An exposed isoleucine lies at the centre of this site on Asl7176, a protein from Cyanophyceae. It belongs to a β-strand flanked by further strands on one side and a helix on the other. The binder is a 92-residue helical miniprotein. All structures and binding outcomes described here are computed predictions, and none has been measured.

Target sequence: MKVQFKIVVSSPPNEDNLNSLKSAASRLTNNRNSIKVKFKQEGKYYALITDFTMKNAAQYKVVDEIDKEFKFWISNFENYEDSIMSFPK

Starting binder: SEKKDLESIEEKFIELLKESGGDLNNFDSEKYLEIVKSIDFSEFKELAEYFLGKESLSKDQKEYIEELKNKEDDDAKRKFFRLMLFIFRSLQ

Predicted structure:
Amino acid sequence: MKVQFKIVVSSPPNEDNLNSLKSAASRLTNNRNSIKVKFKQEGKYYALITDFTMKNAAQYKVVDEIDKEFKFWISNFENYEDSIMSFPK
Amino acid sequence: SEKKDLESIEEKFIELLKESGGDLNNFDSEKYLEIVKSIDFSEFKELAEYFLGKESLSKDQKEYIEELKNKEDDDAKRKFFRLMLFIFRSLQ
């Protein structure tokens, strides 16, 4: 299944922010080549979007698992505002 | 009127998700955050109770919402909105 995890931050991300997202995805993915991290400015915020694939599972369980892993890696983000999750078709 | 306000909030999130086509590259995060930040803990609990009345929710989803509703912290509120977006996406 495809997963998108979007981090919203209040200032431009640094390389440590991007590497943390790559690390989080690498721990969850069934295919490391699926991992893509990018960012863009969205109004007064910046969005960090991590795309990756996982094995199919009960989606509420997957949501909790993804949230826990990303929270661990982003716990030190000084500019963190929120996160958003989606499952592209 | 409170019930009407809750439905208006729900409609705003459904519209955001429809406009993005479920792709977070197209999702208006600024508008999403404005809505989430405008909802205090009292309003969050009311919205969670509104969701608990929905027939489309699984038993596990209801139990998770009950847990989040009772924590009364910002992290629980944000997890609720992430679950809500997941539920709406699954209905599209």
């Amino acid at each position: 299944m495809k997963v998108q995890f979007k981090i919203v931050v209040s200032s431009p991300p640094n390389e440590d922010n991007l590497n943390s997202l790559k690390s989080a995805a690498s721990r969850l993915t069934n295919n490391r080549n699926s991992i893509k991290v990018k960012f863009k400015q969205e109004g007064k915020y910046y969005a960090l979007i991590t795309d990756f694939t996982m094995k199919n599972a009960a989606q509420y369980k997957v949501v909790d698992e993804i949230d826990k892993e990303f929270k661990f890696w982003i716990s030190n983000f000084e500019n963190y505002e929120d996160s958003i999750m989606s499952f592209p078709k | 009127s409170e019930k009407k306000d809750l439905e208006s909030i729900e409609e705003k999130f459904i519209e955001l998700l429809k406009e993005s086509g479920g792709d977070l590259n197209n999702f208006d995060s600024e508008k999403y955050l404005e809505i989430v930040k405008s909802i205090d803990f009292s309003e969050f609990k009311e919205l969670a109770e509104y969701f608990l009345g929905k027939e489309s929710l699984s038993k596990d989803q209801k139990e998770y919402i009950e847990e989040l509703k009772n924590k009364e912290d910002d992290d629980a509120k944000r997890k609720f909105f992430r679950l809500m977006l997941f539920i709406f996406r699954s209905l599209q």

That isoleucine, target Ile84, meets binder Leu24, Phe27, Tyr32 and Arg82. The binder loop carrying Leu24 makes backbone hydrogen bonds to target Gln4, Lys6 and Ser86. Binder helix 2 lies against target Tyr45, helix 4 reaches target Tyr60, and helix 5 runs from target Lys71 and Asp67 toward Val63 and Phe87. Each trial modifies the current lead, initially the starting binder, and is compared with it.

## Trial 1: positions 29, 78 and 86

With Ser29→Thr in helix 2 and Arg78→Met and Phe86→Tyr in helix 5, predicted binding is weaker. Thr29 keeps the hydrogen bonds to target Lys6 and Glu42, but Met78 cannot reproduce arginine's salt bridge to target Asp82. Tyr86 gains a hydrogen bond to target Gln59 while leaving Val63. Either loss could matter, and the changes are dropped.

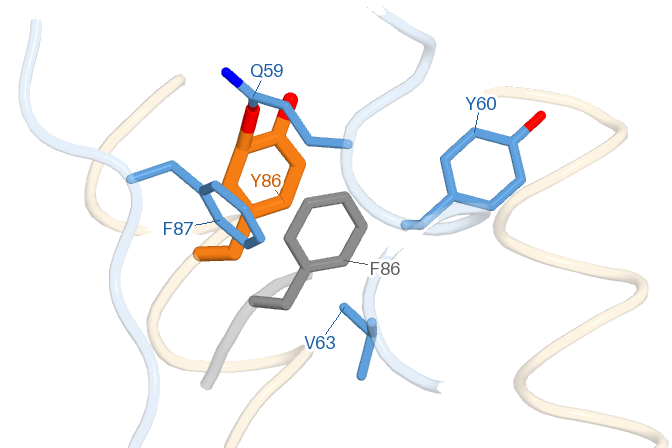
Binder Phe86→Tyr, with the old side chain gray, the new one orange, and target Gln59, Tyr60, Val63 and Phe87 blue. Only one of the repeated predictions is pictured each time, with dashes for its possible hydrogen bonds; the discussion ignores those that don't recur across predictions.

## Trial 2: position 24

The loop change Leu24→Lys is predicted to destabilize the complex severely. Leucine nestles among target Gln4, Lys6, Ile84, Met85 and Ser86, whereas the lysine variant cannot be placed reliably on the target. A charge probably suits this partly nonpolar seat poorly, especially beside another lysine. Leu24 stays.

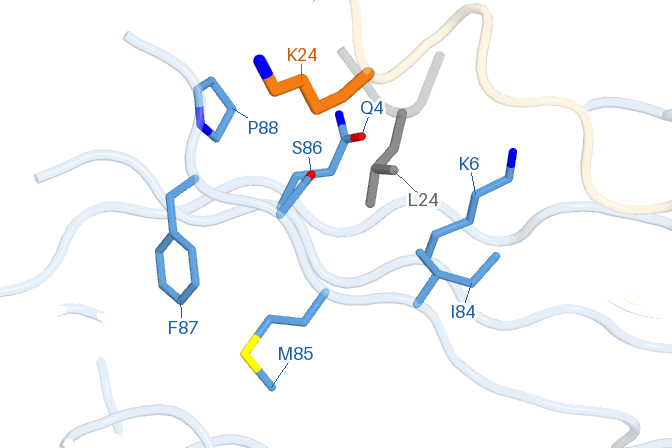
Binder Leu24→Lys with target Gln4, Lys6, Ile84, Met85 and Ser86.

## Trial 3: position 86

Phe86→Glu alone is predicted to bind worse and is discarded. Like tyrosine, glutamate hydrogen-bonds to target Gln59 and keeps contact with Phe87 but abandons Val63. The shared pattern suggests that a polar bond here does not repay the loss of hydrophobic cover.

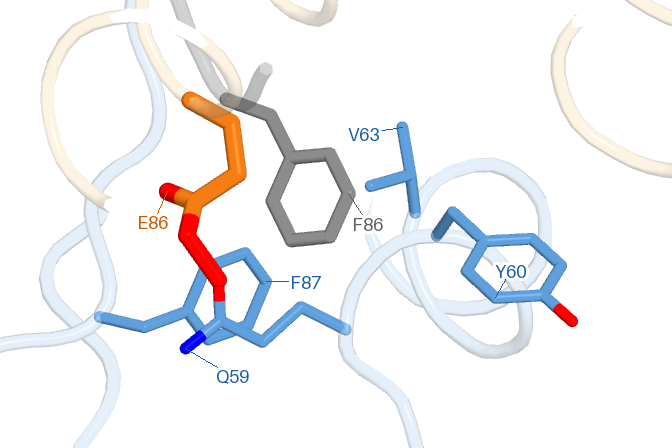
Binder Phe86→Glu with target Gln59, Tyr60, Val63 and Phe87.

## Trial 4: position 82

Arg82→His in helix 5 is predicted to stabilize the complex, and this variant becomes the current lead. Histidine gives up salt bridges to target Asp67 and Asp82, keeps the hydrogen bonds to Ser83 and contact with Ile84, and adds Phe5 and Met85. Binder Arg78 now pairs with target Asp67. A compact polar ring seems to suit this mixed surface better than a long charged chain.

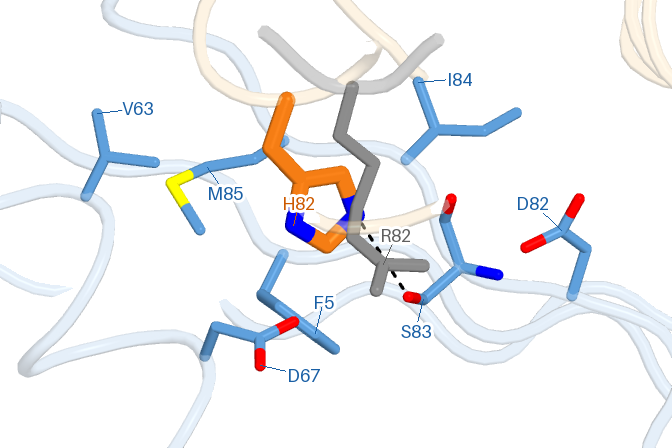
Binder Arg82→His with target Phe5, Asp67, Asp82, Ser83, Ile84 and Met85.

## Trial 5: positions 30, 75 and 86

Together, Glu30→Asp, Asp75→Glu and Phe86→Met are predicted to be highly damaging. In helix 2, the shorter Asp30 only grazes target Tyr45. In helix 5, Glu75 keeps the salt bridge to target Lys71 but approaches the like-charged Asp67, while Met86 trades target Val62 for Gln59. Losing the aromatic ring may be costly, though this trial cannot separate the causes. None of the changes is kept.

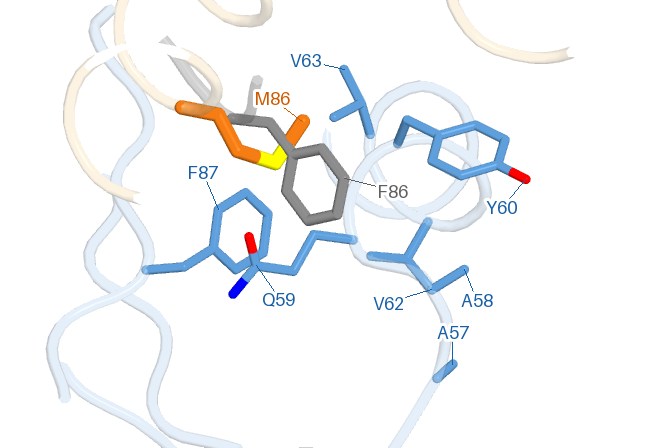
Binder Phe86→Met with target Gln59, Val62, Val63 and Phe87.

## Trial 6: positions 17, 26 and 60

Leu17→Lys in helix 1, Asn26→Asp in the loop and Asp60→Thr in helix 4 make predicted binding much weaker, so the current lead stands. Positions 17 and 26 hardly reach the target, and Thr60 still rests on target Tyr60. Elsewhere, binder Tyr64 leaves target Tyr60 and binder Phe86 leaves target Phe87. The changed residues' own contacts do not explain so large an effect.

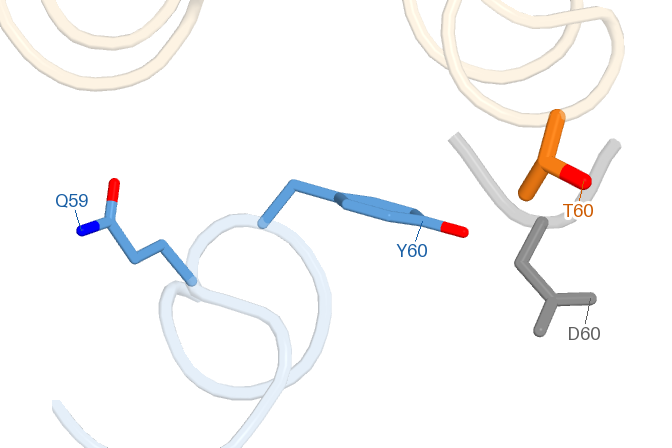
Binder Asp60→Thr with target Gln59 and Tyr60.

## Trial 7: positions 30, 64 and 75

Glu30→Asp, Tyr64→Phe and Asp75→Ala are predicted to be tolerated, with no clear gain, and are not adopted. Asp30 loses target Tyr45, and Ala75 forfeits the salt bridge to target Lys71. Phe64 in helix 4 stays against target Tyr60 but lacks the hydroxyl that bonded to target Asp64. These interactions appear dispensable, unless opposing effects cancel.

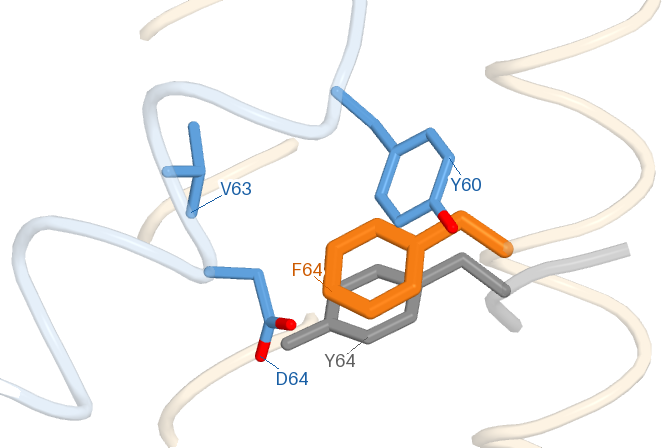
Binder Tyr64→Phe with target Tyr60, Val63 and Asp64.

## Trial 8: positions 24, 78 and 86

A variant carrying Leu24→Asn, Arg78→Tyr and Phe86→Trp is predicted to bind far worse and is set aside. No dependable arrangement of the complex emerges, so its contacts are unknown. The changes remove the leucine covering target Ile84 and the charge paired with target Asp67, and enlarge the ring against target Val63. Trial 2 makes the polar residue at 24 a plausible cause.

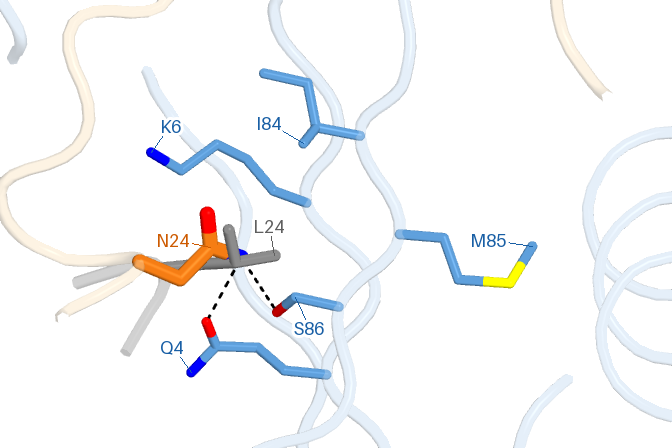
Binder Leu24→Asn with target Gln4, Lys6, Ile84, Met85 and Ser86.

## Trial 9: position 17

Predicted binding is weaker with Leu17→Phe, and leucine is retained. Leucine only brushes target Ser86, and phenylalanine makes no lasting contact. However, binder Asn25 leaves target Ile49, and binder Phe27 and Ser29 lose hydrogen bonds to target Lys6 and Glu42, respectively. Leu17 may help position the loop from within the binder, which would also fit trial 6.

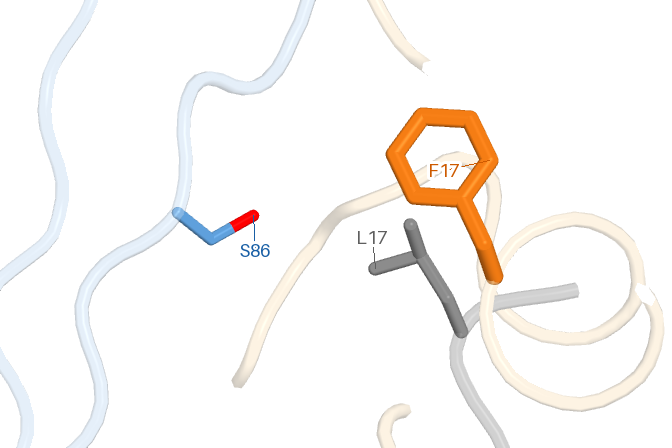
Binder Leu17→Phe with target Ser86.

## Trial 10: positions 37, 61 and 89

The combination of Lys37→Arg, Gln61→Leu and Arg89→Gln is predicted to be advantageous and passes into the current lead. Arg37 in helix 2 preserves the salt bridge to target Glu81. Leu61 in helix 4 lays a nonpolar surface on target Tyr60, which glutamine scarcely reached. Where Arg89 in helix 5 leaned on target Phe87, glutamine hydrogen-bonds to that residue's backbone and to Ser86. Both new interactions plausibly help, but neither is tested alone.

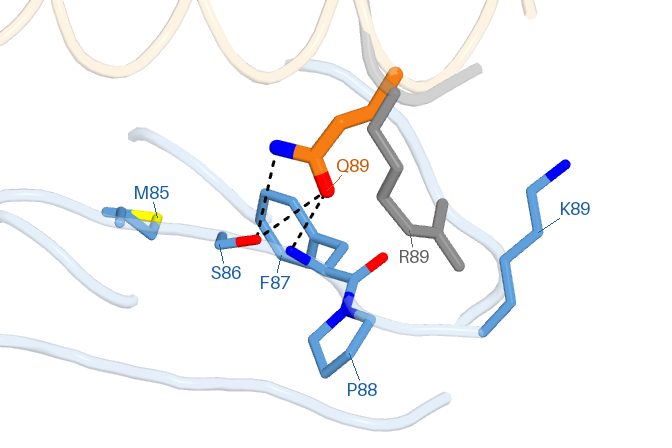
Binder Arg89→Gln with target Ser86, Phe87, Pro88 and Lys89.

## Trial 11: positions 30, 60 and 78

Glu30→Arg, Asp60→Lys and Arg78→Lys are predicted to destabilize the complex and are dropped. Arg30 leaves target Tyr45, while Lys60 still touches target Tyr60. Lys78 turns from target Asp67 to Tyr80 and Asp82. New salt bridges form, but binder Leu24 loses target Met85 and binder Leu33 loses target Tyr45, so looser packing may outweigh the added charge pairing.

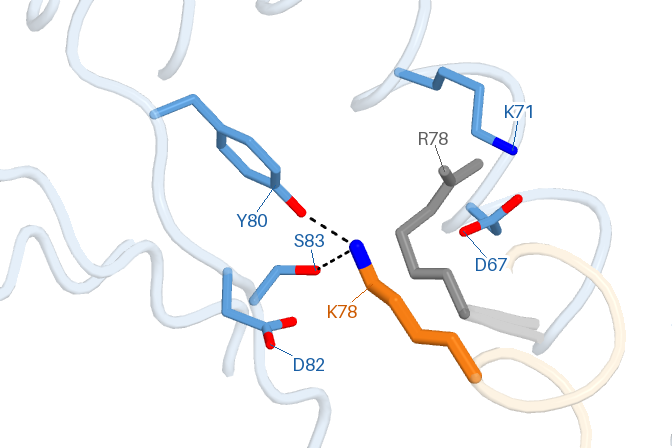
Binder Arg78→Lys with target Asp67, Lys71, Tyr80 and Asp82.

## Trial 12: positions 30, 79 and 85

With Glu30→Leu, Lys79→His and Leu85→Met, predicted binding is stronger, and all three join the current lead. Leu30 offers target Tyr45 an uncharged partner. In helix 5, His79 exchanges a salt bridge to target Asp64 for contact along Val63, Asp64 and Asp67, including a hydrogen bond to Asp67. Binder Met85 settles on target Met85, which leucine only skimmed. Closer surface fit is a likely explanation, though the credit cannot be divided. Binder Arg78 also shifts to target Tyr80 and Asp82.

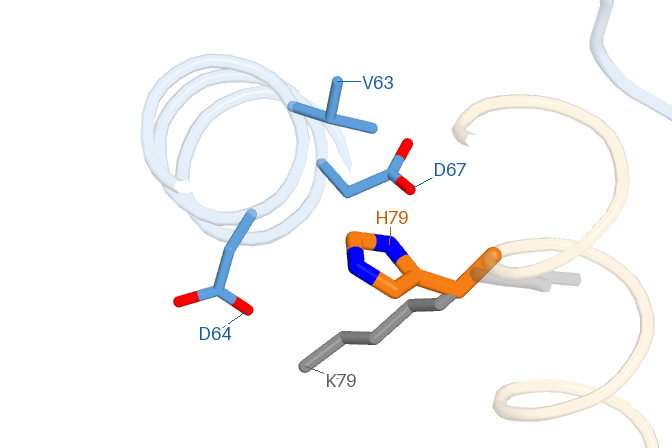
Binder Lys79→His with target Val63, Asp64 and Asp67.

## Trial 13: positions 33, 60 and 61

Leu33→Asp, Asp60→Glu and Leu61→Lys are predicted to be severely damaging and are not kept. The binder's placement becomes uncertain, so only the old contacts offer clues. Leu33 in helix 2 lies on target Tyr45 and Asp82, where aspartate would probably be repelled. Lysine at 61 also replaces a nonpolar partner of target Tyr60.

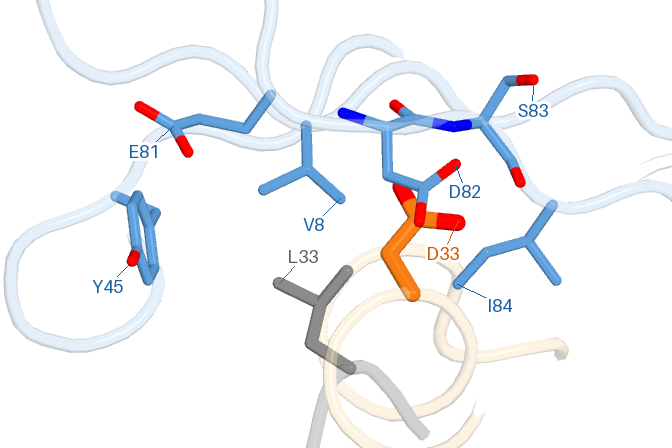
Binder Leu33→Asp, superimposed on the earlier design's pose, with target Val8, Tyr45, Glu81 and Asp82.

## Trial 14: position 75

Asp75→Glu leaves predicted binding about the same, and aspartate stays. The longer side chain keeps the salt bridge to target Lys71 and adds packing against it, while binder His79 loses contacts along the target helix. Since Glu30→Asp was also part of a tolerated variant, suspicion for trial 5 falls on Phe86→Met, although the backgrounds differ.

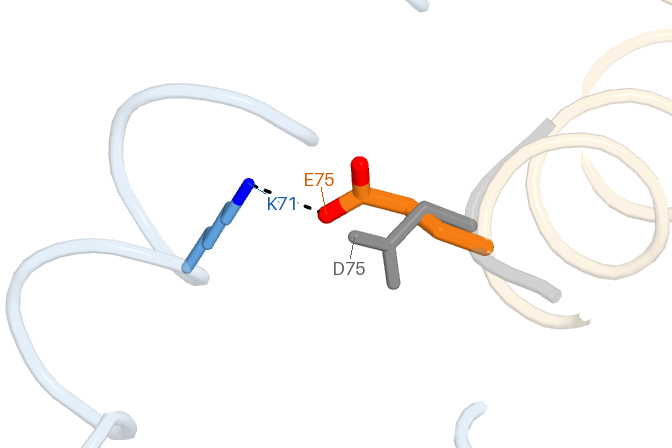
Binder Asp75→Glu with target Lys71.

## Trial 15: positions 36, 61 and 82

After Val36→Asn, Leu61→Phe and His82→Phe, the design is predicted to bind much worse, leaving the current lead in place. Asn36 in helix 2 gains a hydrogen bond to target Asp82, and Phe61 remains on target Tyr60. Phe82 still covers target Ile84 and Met85 but loses Phe5 and the hydrogen bonds to Asp67 and Ser83. This suggests, without isolating the effect, that histidine's polar atoms matter as well as its ring.

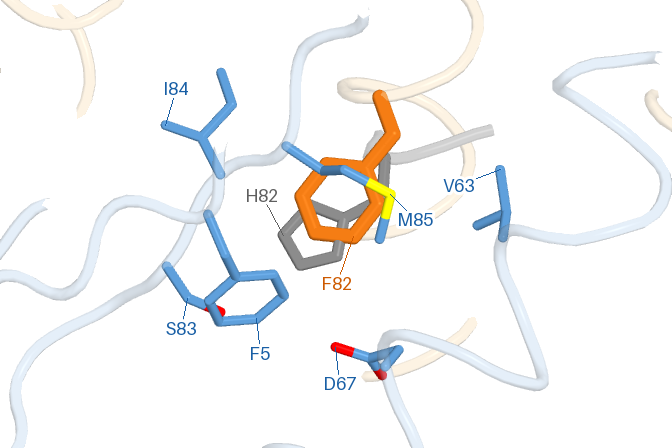
Binder His82→Phe with target Phe5, Val63, Asp67, Ser83, Ile84 and Met85.

## Trial 16: position 33

Leu33→Pro is predicted to destabilize the complex greatly and is rejected. Proline loses target Tyr45 and scarcely reaches Asp82. Because it cannot donate a backbone hydrogen bond, it may also distort helix 2. As in trial 13, removing this leucine's packing appears costly.

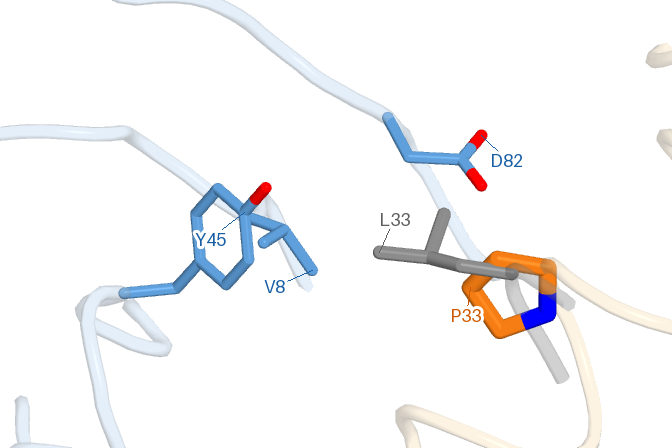
Binder Leu33→Pro with target Val8, Tyr45 and Asp82.

## Trial 17: positions 33, 37 and 82

Leu33→Lys, Arg37→Lys and His82→Arg give far weaker predicted binding and are discarded. Lys33 leaves target Tyr45 and Asp82 for a salt bridge with Glu81, while binder Lys37 disengages. Arg82 pairs with target Asp67 but loses Phe5 and Ile84. In line with trials 4 and 16, the likely cost is packing that salt bridges do not replace.

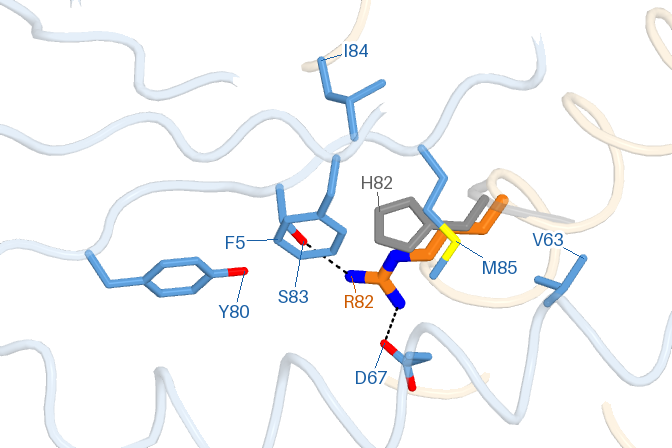
Binder His82→Arg with target Phe5, Asp67, Ser83, Ile84 and Met85.

## The resulting design

The best design is that of trial 12, which is predicted to bind far better than the starting binder. It carries Glu30→Leu, Lys37→Arg, Gln61→Leu, Lys79→His, Arg82→His, Leu85→Met and Arg89→Gln.

Final binder: SEKKDLESIEEKFIELLKESGGDLNNFDSLKYLEIVRSIDFSEFKELAEYFLGKESLSKDLKEYIEELKNKEDDDAKRHFFHLMMFIFQSLQ

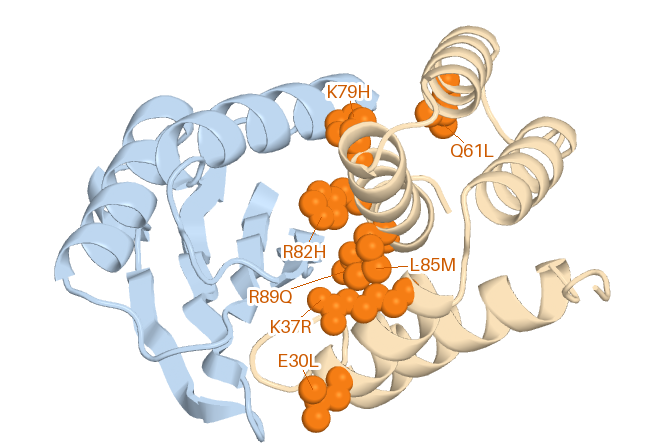
The whole final complex, with the target pale blue, the binder pale orange, and side chains that differ from the start as orange spheres.

The predictions favor a binder with hydrophobic anchors: leucine at 24 over target Ile84, leucine at 33 against target Tyr45, and phenylalanine at 86 between target Val63 and Phe87. At binder position 82 they favor histidine, which both packs and hydrogen-bonds around target Ser83 and is the only improvement shown by a single change.

Evidence from grouped changes also supports nonpolar side chains at binder positions 30, 61 and 85, histidine at 79, glutamine at 89, and arginines at 37 and 78 facing target Glu81 and Asp82. Binder position 75 appears permissive, whereas Leu17 is worth keeping despite its slight contact with the target.

The predictions disfavor charged or polar replacements for the hydrophobic anchors, proline at 33, and salt bridges gained at the expense of close packing.